Designing a nanobody against a Rhodobacterales HPt domain

A phenylalanine beside a glycine and a serine on the face of a helix marks this site on an HPt domain-containing protein from Rhodobacterales. Nearby helices add a hydrophobic patch bordered by acidic residues.

Target sequence: MIDWSQVKSLRADVGPEDFDEVVELFLEEVEEVVTRLKQDADVNELENDLHFLKGSAMNLGFSEFSALCQDGELRAAEGRGDEINLSKVVECYAVSKKAFVTDLPQVLH

Starting nanobody sequence: QLQLVESGGGLVQAGGSMRLSCAASRNILIFEMGWHRQAPGKQRELVAKILFKIEQYADSVKGRFTISRDNTKNTVYLQMNSLKVEDTAVYYCAAQDFFYRKDYWGQGTQVTVSS

Predicted structure:
């Protein structure tokens, strides 16, 4: 689920002329990290990666993804990084991105 | 990696104006950019910061200083008007990841305001 009130707040802060580029930059940074989690996760960076993903997700309104990343961040901070379901994290991102891209034009018209 | 290079400092008489520039090595659109200063014998303090279109200023500079950014040039500016002797300091450009993951600092530029 996408928190569209957060998306509208982001757009107001950024301004409509820069919003598309800001979103693109956020998605590029997020996808670099998500790809690393999918292909070659580094257990020593996992807490930092999930912290980054949590913050990025909150700004993009990816509420479910953000909550999942927060849970993972807490587990990594406790030394329980091996308990994190990274496949679920990656899939939640993909679903969230699809919903976001699909509905964004209608929400901001 | 983000590199920051300040320029535009120097000597100016009280009441004068000066503009500082901070050139960034990459796109700064999603960074919180700012200026800090450190006078001799004092702690470094925030002067101004900008994120997107949102500007914040220290009380001591409100109405006299203006922060701005040109995202096409990856550059942040600090326009300083009505300068006072107490504005004398080394001014540092700073960038903070929008998600507060990393801080980046320039090497500083000296501003000296003579009475």
């Amino acid at each position: 689920m996408i928190d569209w009130s957060q998306v509208k707040s982001l757009r107001a802060d950024v301004g409509p002329e820069d919003f598309d580029e800001v979103v693109e930059l956020f998605l590029e940074e997020v996808e670099e990290v998500v790809t690393r989690l999918k292909q070659d996760a580094d257990v020593n960076e996992l807490e930092n990666d999930l912290h980054f993903l949590k913050g990025s997700a909150m700004n993009l309104g990816f509420s479910e993804f953000s909550a999942l990343c927060q849970d993972g961040e807490l587990r990594a901070a406790e030394g329980r990084g091996d308990e994190i379901n990274l496949s679920k994290v990656v899939e939640c991102y993909a679903v969230s991105k699809k919903a976001f891209v699909t509905d964004l034009p209608q929400v901001l018209h | 990696q983000l590199q920051l290079v300040e320029s535009g400092g120097g000597l100016v008489q009280a009441g004068g104006s000066m503009r500082l520039s901070c050139a960034a090595s990459r796109n700064i659109l999603i960074f919180e950019m700012g200026w800090h200063r450190q006078a001799p014998g004092k702690q470094r303090e925030l002067v101004a910061k900008i994120l997107f279109k949102i500007e914040q200023y220290a009380d001591s500079v409100k109405g006299r200083f203006t922060i701005s950014r040109d995202n096409t040039k990856n550059t942040v500016y600090l326009q300083m008007n009505s300068l006072k002797v107490e504005d004398t300091a080394v001014y540092y450009c700073a960038a903070q990841d929008f998600f507060y993951r990393k801080d980046y600092w320039g090497q500083g530029t000296q501003v000296t305001v003579s009475s």

Residues are numbered sequentially along each chain, not by an antibody scheme. At the start, the binder's CDR1 loop lies along target residues Asp18 to Glu29, CDR2 sits around target Asp13 and Val14, and CDR3 covers that phenylalanine, target Phe52. All structures and changes in binding here come from computation, not experiment.

1. Will the target be bound less tightly after mutating binder Asn27 to Trp and Phe98 to Leu? Result: Yes, far less tightly, by prediction. In the starting design, Asn27 in CDR1 hydrogen-bonds to target Glu21, and Phe98 in CDR3 rests against target Phe26 and Asn59. A bulky indole may be a poor substitute for the small amide, but the mutant has no reliable modelled structure, and neither mutation can be blamed alone.

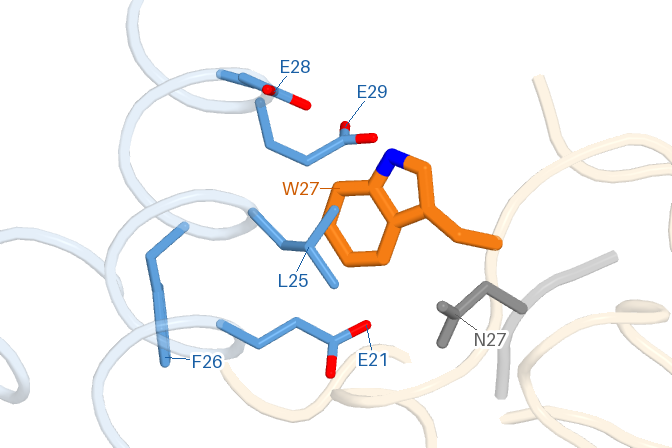
Binder Asn27 to Trp near target Glu21 and Leu25, with the old side chain in gray, the new one in orange and target residues in blue. In every panel, a dashed line is a polar contact in that particular model; only those that persist from model to model count as bonds in the text.

2. Do Phe99 to Asn and Arg101 to Tyr, both in CDR3, make the nanobody a weaker binder? Result: No, predicted binding is about the same. Phe99 lies against target Phe26, Phe52, Gly55 and Ser56. Asn99 still touches Gly55 and hydrogen-bonds to Ser56, Asn59 and the Phe52 backbone, so polar contacts may make up for the missing ring. Binder position 101 moves from target Phe52 to Asn48 and His51, while binder Ile54 leaves target Asp13. The starting design remains the running best.

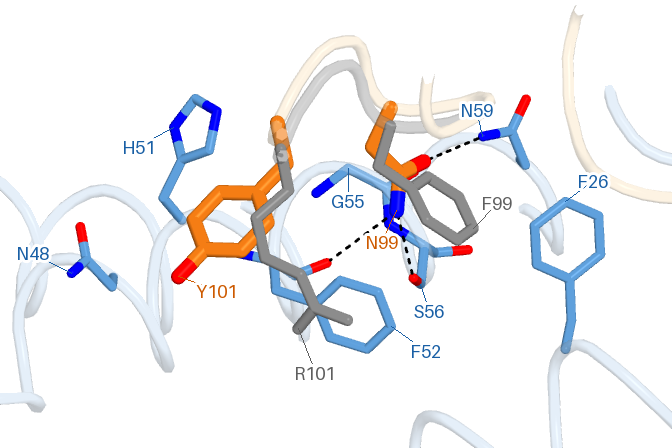
Binder Phe99 to Asn and Arg101 to Tyr, with target Asn48, His51, Phe52, Ser56 and Asn59.

3. Are Arg26 to Lys and Asn27 to Ile, in the binder's CDR1, expected to increase affinity? Result: No; a decrease is expected. Arg26 forms a salt bridge with target Glu29. Lysine keeps the charge with less reach, and an isoleucine side chain cannot replace the hydrogen bond from Asn27 to target Glu21. Either could matter, though the mutant's placement is too uncertain to tell.

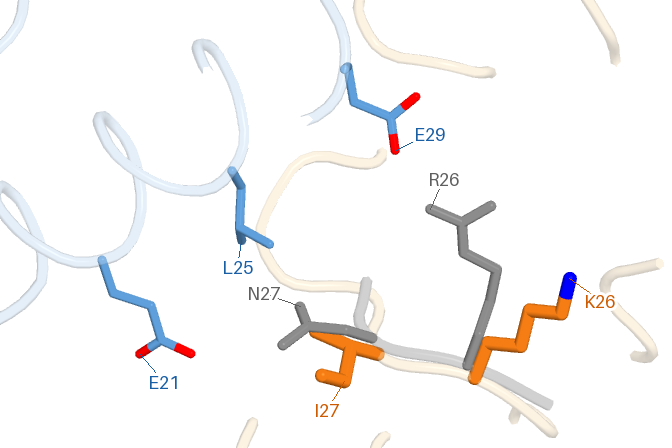
Binder Arg26 to Lys and Asn27 to Ile, with target Glu21, Leu25 and Glu29.

4. After Lys53 to Leu in CDR2 and Phe98 to Leu in CDR3, how well does the nanobody bind? Result: Probably less well than before. Leucine lacks the charge that pairs Lys53 with target Glu17, and at position 98 it removes the ring that meets target Phe26 and Asn59. Without a dependable model of the new complex, the cause stays open.

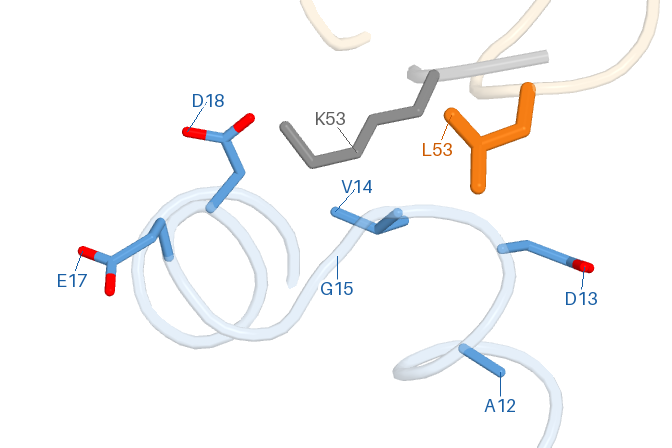
Binder Lys53 to Leu, near target Asp13, Val14 and Glu17.

5. What do binder mutations Leu29 to His and Phe98 to Tyr do to the interaction? Result: They are predicted to loosen it. Leu29 in CDR1 nestles among target Asp18, Glu21, Val22 and Leu25, where a flat, polar histidine may fit less well than a branched hydrocarbon. Tyr98 adds a hydroxyl to the ring that met target Phe26 and Asn59. The new contacts cannot be assigned with confidence.

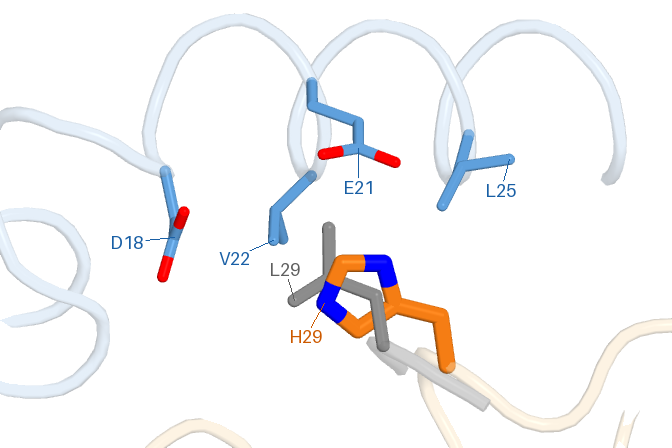
Binder Leu29 to His, among target Asp18, Glu21, Val22 and Leu25.

6. Do Leu29 to Lys and Arg101 to Phe in the binder leave binding unchanged? Result: No, computed binding goes down. Lysine might seem suited to target Asp18 and Glu21, but it would also bring charge to where Leu29 covers the nonpolar target Val22 and Leu25. Replacing Arg101, which leans on target Phe52, could contribute too. No trustworthy structure emerges to test either idea.

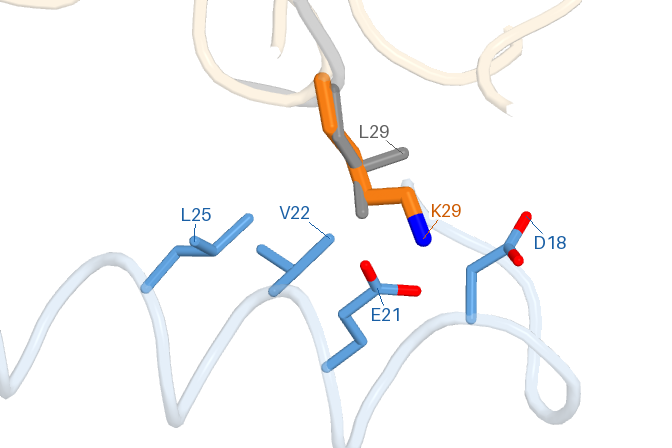
Binder Leu29 to Lys, with target Asp18, Glu21, Val22 and Leu25.

7. Will the target be held less tightly after binder Asn27 to Phe and Phe99 to Gln? Result: Yes, much less tightly in the prediction. The mutations remove the amide bonded to target Glu21 and the ring lying over target Phe52 and Gly55, and the resulting arrangement is uncertain. Mutant 2 tolerates an amide at position 99, which casts some suspicion on position 27, although glutamine is longer than asparagine.

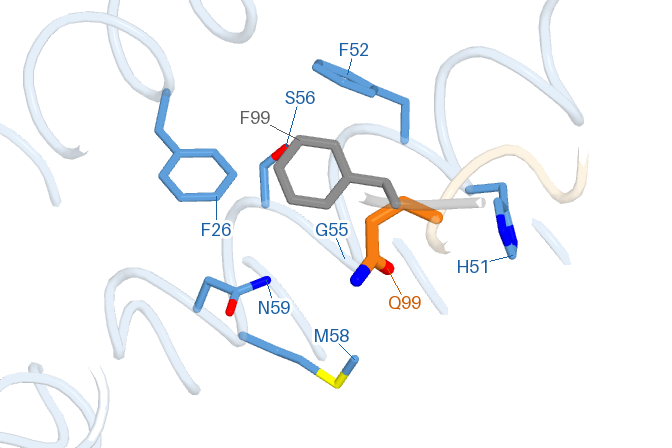
Binder Phe99 to Gln, near target Phe52, Gly55, Ser56 and Asn59.

8. Do Phe99 to Tyr and Tyr100 to Arg, in CDR3, make this a weaker binder? Result: No, a stronger one is predicted. Tyr99 keeps the ring's contacts with target Phe26, Phe52, Gly55 and Ser56 and adds a hydrogen bond to target Asn59. Tyr100 has no lasting partner, whereas Arg100 forms a salt bridge with target Glu29 and lies against target Phe52. Elsewhere, binder Arg101 gains a hydrogen bond to target Asn48, and binder Ile54 loses touch with target Asp13. Adding polar contacts while preserving packing plausibly explains the gain. This mutant becomes the running best.

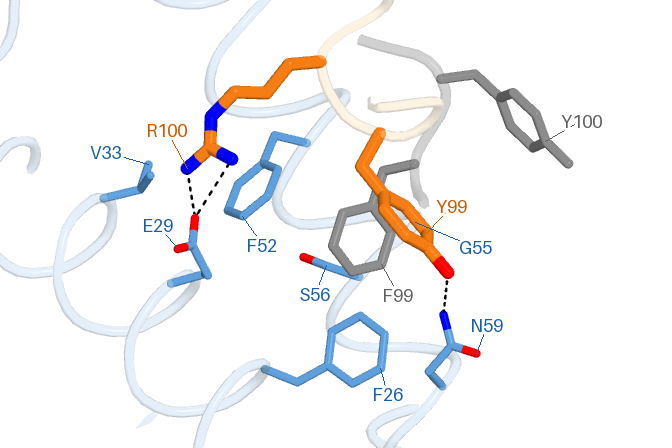
Binder Phe99 to Tyr and Tyr100 to Arg, with target Phe26, Glu29, Phe52 and Asn59.

9. Are Asp97 to Gln and Phe98 to Leu, in CDR3, expected to raise affinity? Result: Yes, an increase is expected. Asp97 makes no stable contact, while neutral Gln97 hydrogen-bonds to target Glu29, which an aspartate would tend to repel. In the running best, Phe98 only grazes target His51; Leu98 settles against target Phe26. Binder Leu29 gains contact with target Asp18, and binder Arg101 hydrogen-bonds to target His51. Meanwhile binder Asn27 leaves target Leu25, Tyr99 leaves target Phe26, and Arg100 approaches the like-charged target Arg36. Leu98 also appears in mutants 1 and 4, so its value may depend on its neighbours, or Gln97 may supply the gain. Both mutations are carried forward.

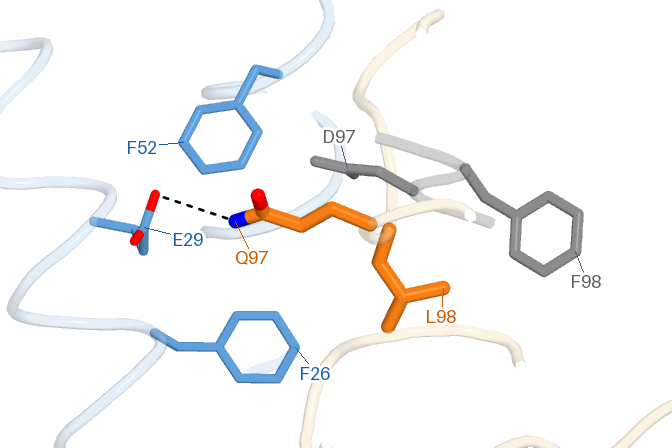
Binder Asp97 to Gln and Phe98 to Leu, with target Phe26, Glu29 and Phe52.

10. After Ile30 to Leu in CDR1 and Arg101 to Thr in CDR3, how well does the nanobody bind? Result: Probably better than before. Leu30 touches target Leu25 and Phe26, just as Ile30 does. Thr101 gives up the arginine's hydrogen bonds to target Asn48 and His51 and its salt bridge with target Glu73, and binder Arg100 loses its bridge to target Glu29. These contacts do not explain the improvement. Both mutations join the running best.

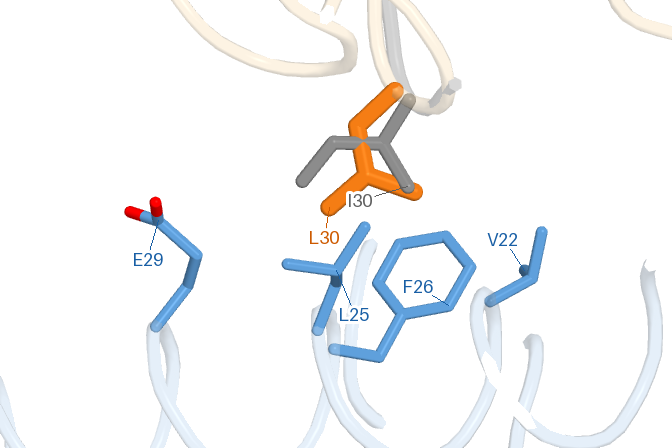
Binder Ile30 to Leu, beside target Val22, Leu25 and Phe26.

11. What do binder Lys53 to Gln and Tyr99 to Gly do to the interaction? Result: They loosen it in the model. Gln53 loses the salt bridge to target Glu17 and the contact with target Gly15, but keeps a backbone hydrogen bond with target Asp13 and adds a bond to the backbone of target Val14. Gly99 merely brushes target His51 and Phe52, giving up the tyrosine's packing and its bond to target Asn59. That missing side chain seems the likelier cost.

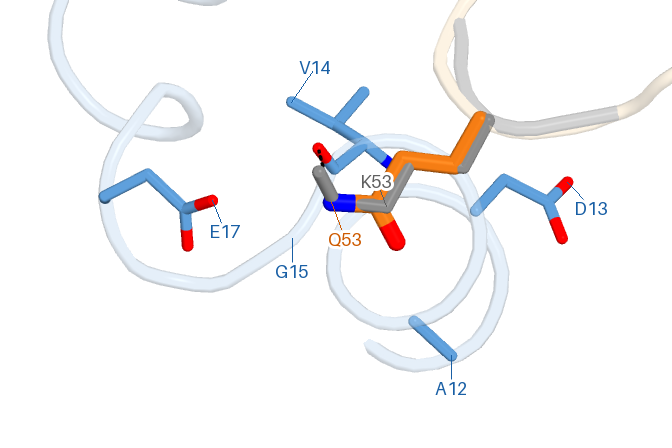
Binder Lys53 to Gln, with target Asp13, Val14, Gly15 and Glu17.

12. Do Gln97 to Met and Tyr99 to Phe, in CDR3, leave binding unchanged? Result: Yes, essentially unchanged by prediction. Met97 rests against target Glu29 instead of hydrogen-bonding to it. Phe99 still covers target Phe52, Gly55 and Ser56 but has no hydroxyl for target Asn59. Neither hydrogen bond appears indispensable when packing remains. The running best keeps Gln97 and Tyr99.

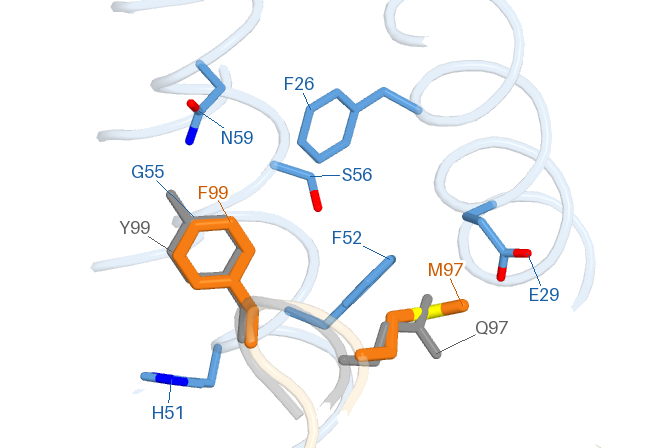
Binder Gln97 to Met and Tyr99 to Phe, with target Glu29, Phe52 and Asn59.

13. Will the target be bound less tightly after binder Glu55 to Pro and Tyr99 to Asn? Result: No, about equally tightly, as computed. Position 55 in CDR2 has no steady contact either way. Asn99 stays against target Phe52 and Gly55 and hydrogen-bonds to target Ser56 and Asn59, again apparently compensating for the ring. Binder Phe52 loses contact with target Val22, while binder Arg100 moves clear of target Arg36. Neither mutation is kept.

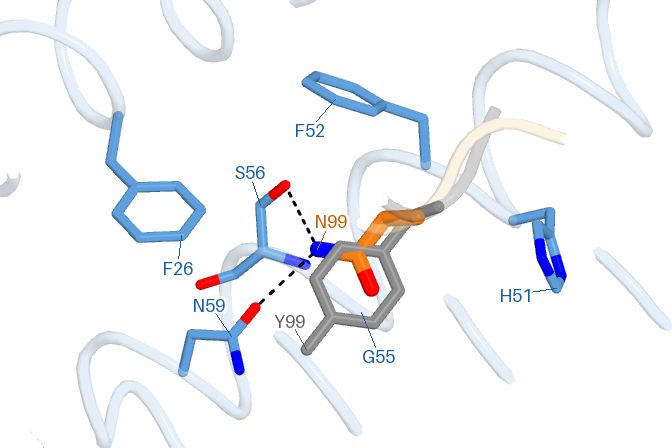
Binder Tyr99 to Asn, near target Phe52, Gly55, Ser56 and Asn59.

14. Do Leu29 to Arg and Tyr99 to Glu make the nanobody a weaker binder? Result: Yes, it is predicted to be weaker. Arg29 forms salt bridges with target Asp18 and Glu21 and still touches target Val22 and Leu25. Glu99 retains target Phe52, Gly55 and the bond to Asn59, but not Ser56. Binder Leu98 comes off target Phe26, and binder Arg100 moves away from target Arg36. Partly burying charged groups may cost more than the new salt bridges repay.

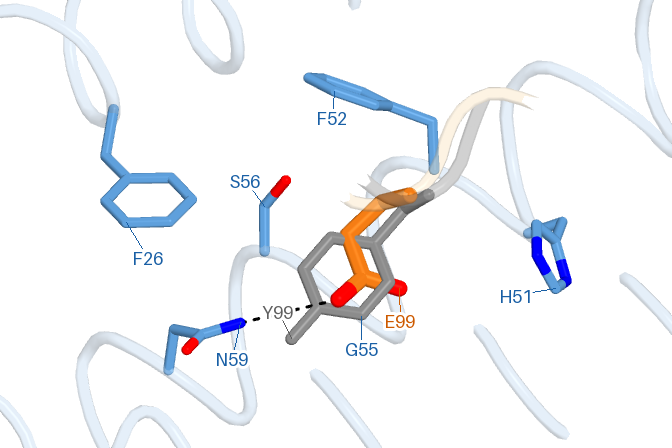
Binder Tyr99 to Glu, with target Phe26, Phe52, Gly55 and Asn59.

15. Are binder Asn27 to Gly and Tyr99 to Ile expected to increase affinity? Result: No; a large decrease is expected. Gly27 loses the hydrogen bond to target Glu21, and its neighbour Arg26 loses the salt bridge to target Glu29, suggesting a less well anchored CDR1. Ile99 still meets target Phe52, Gly55 and Ser56 but drops the bond to Asn59, a loss tolerated in mutant 12. Binder Arg100 again clears target Arg36. Position 27 is the likelier culprit, though isoleucine's shape may also matter.

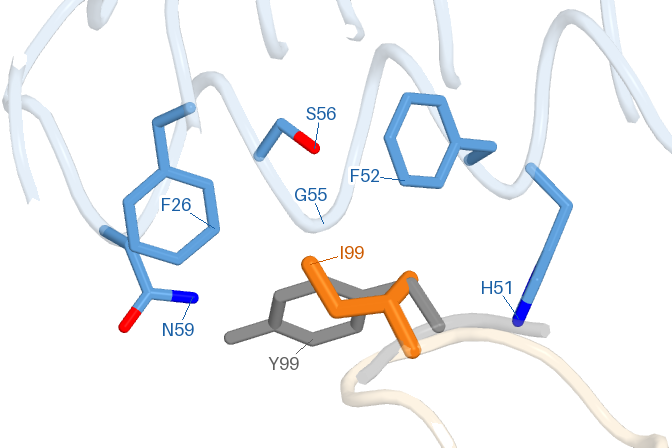
Binder Tyr99 to Ile, beside target Phe52, Gly55, Ser56 and Asn59.

16. After Leu29 to Phe in CDR1 and Arg100 to Val in CDR3, how well does the nanobody bind? Result: Probably far less well than before. Phenylalanine may be too bulky for the leucine's place by target Val22 and Leu25. Valine removes the charge near target Arg36 but may be too short to reach target Phe52. Both ideas are tentative, since the mutant cannot be placed reliably on the target.

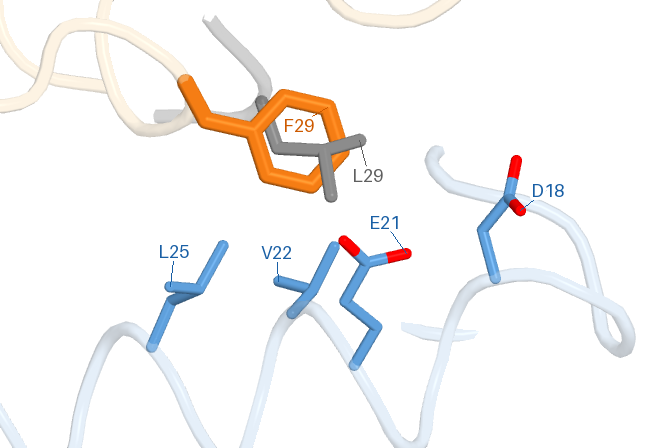
Binder Leu29 to Phe, among target Asp18, Glu21, Val22 and Leu25.

17. What do Lys53 to Ala and Glu55 to Pro, in CDR2, do to the interaction? Result: Nothing notable; it is predicted to hold. Ala53 gives up the salt bridge with target Glu17 and the packing against target Val14 and Gly15, keeping only the backbone hydrogen bond with target Asp13. Pro55 finds no partner, and binder Phe52 slips off target Val22. The lysine's bridge may be worth little here, as is common for exposed ion pairs. The running best stands.

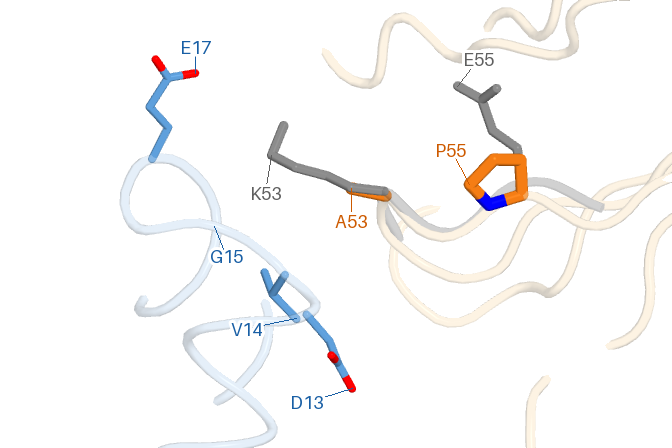
Binder Lys53 to Ala and Glu55 to Pro, with target Asp13, Val14, Gly15 and Glu17.

18. Do Glu32 to Ile in CDR1 and Lys53 to Gln in CDR2 leave binding unchanged? Result: Yes, modelled binding is about the same. Neither residue at position 32 engages the target steadily. Gln53 again trades the bridge with target Glu17 for a hydrogen bond to the backbone of target Val14. This suggests that Gly99 accounts for the loss in mutant 11. Neither mutation is adopted.

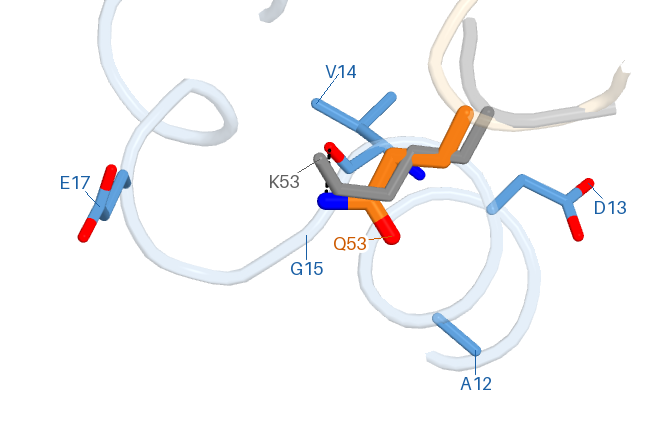
Binder Lys53 to Gln, beside target Asp13, Val14 and Glu17.

The best design overall is mutant 10, which carries Ile30 to Leu, Asp97 to Gln, Phe98 to Leu, Phe99 to Tyr, Tyr100 to Arg and Arg101 to Thr. It is predicted to bind far better than the start, and its interface is modelled with confidence.

Final sequence: QLQLVESGGGLVQAGGSMRLSCAASRNILLFEMGWHRQAPGKQRELVAKILFKIEQYADSVKGRFTISRDNTKNTVYLQMNSLKVEDTAVYYCAAQQLYRTKDYWGQGTQVTVSS

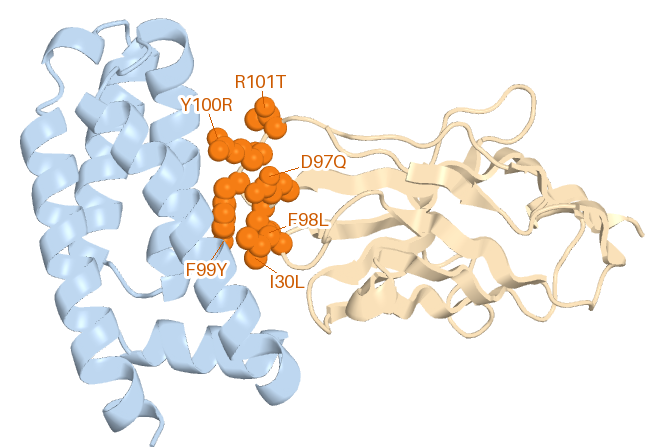
The final complex, with the target in pale blue, the binder in pale orange and side chains that differ from the start as orange spheres.

Because every mutant changes a pair of residues, the preferences of single positions are inferences. In CDR1, the predictions favor Arg26 paired with target Glu29, the small hydrogen-bonding Asn27 at target Glu21, and leucines at 29 and 30 over the patch formed by target Val22, Leu25 and Phe26. In CDR2, binder Phe52, never varied, spreads its ring across target Leu10, Asp13, Val14, Val22 and Phe26. Binder Ile54 and the backbone of position 53 hold target Asp13, and the side chain at 53 can be lysine, alanine or glutamine.

In CDR3, the predictions favor a neutral glutamine or methionine at 97 beside target Glu29, accompanied by Leu98 against target Phe26. Position 99 suits tyrosine or phenylalanine covering target Phe52, Gly55 and Ser56, or an asparagine that hydrogen-bonds there. Arg100 adds a long side chain against target Phe52, while position 101 needs no contact. The changes to avoid are those seen only in mutants with weaker predicted binding, chiefly replacing Asn27 with glycine or a hydrophobic residue, putting a positive or aromatic side chain at 29, and placing glycine, glutamate, glutamine or isoleucine at 99.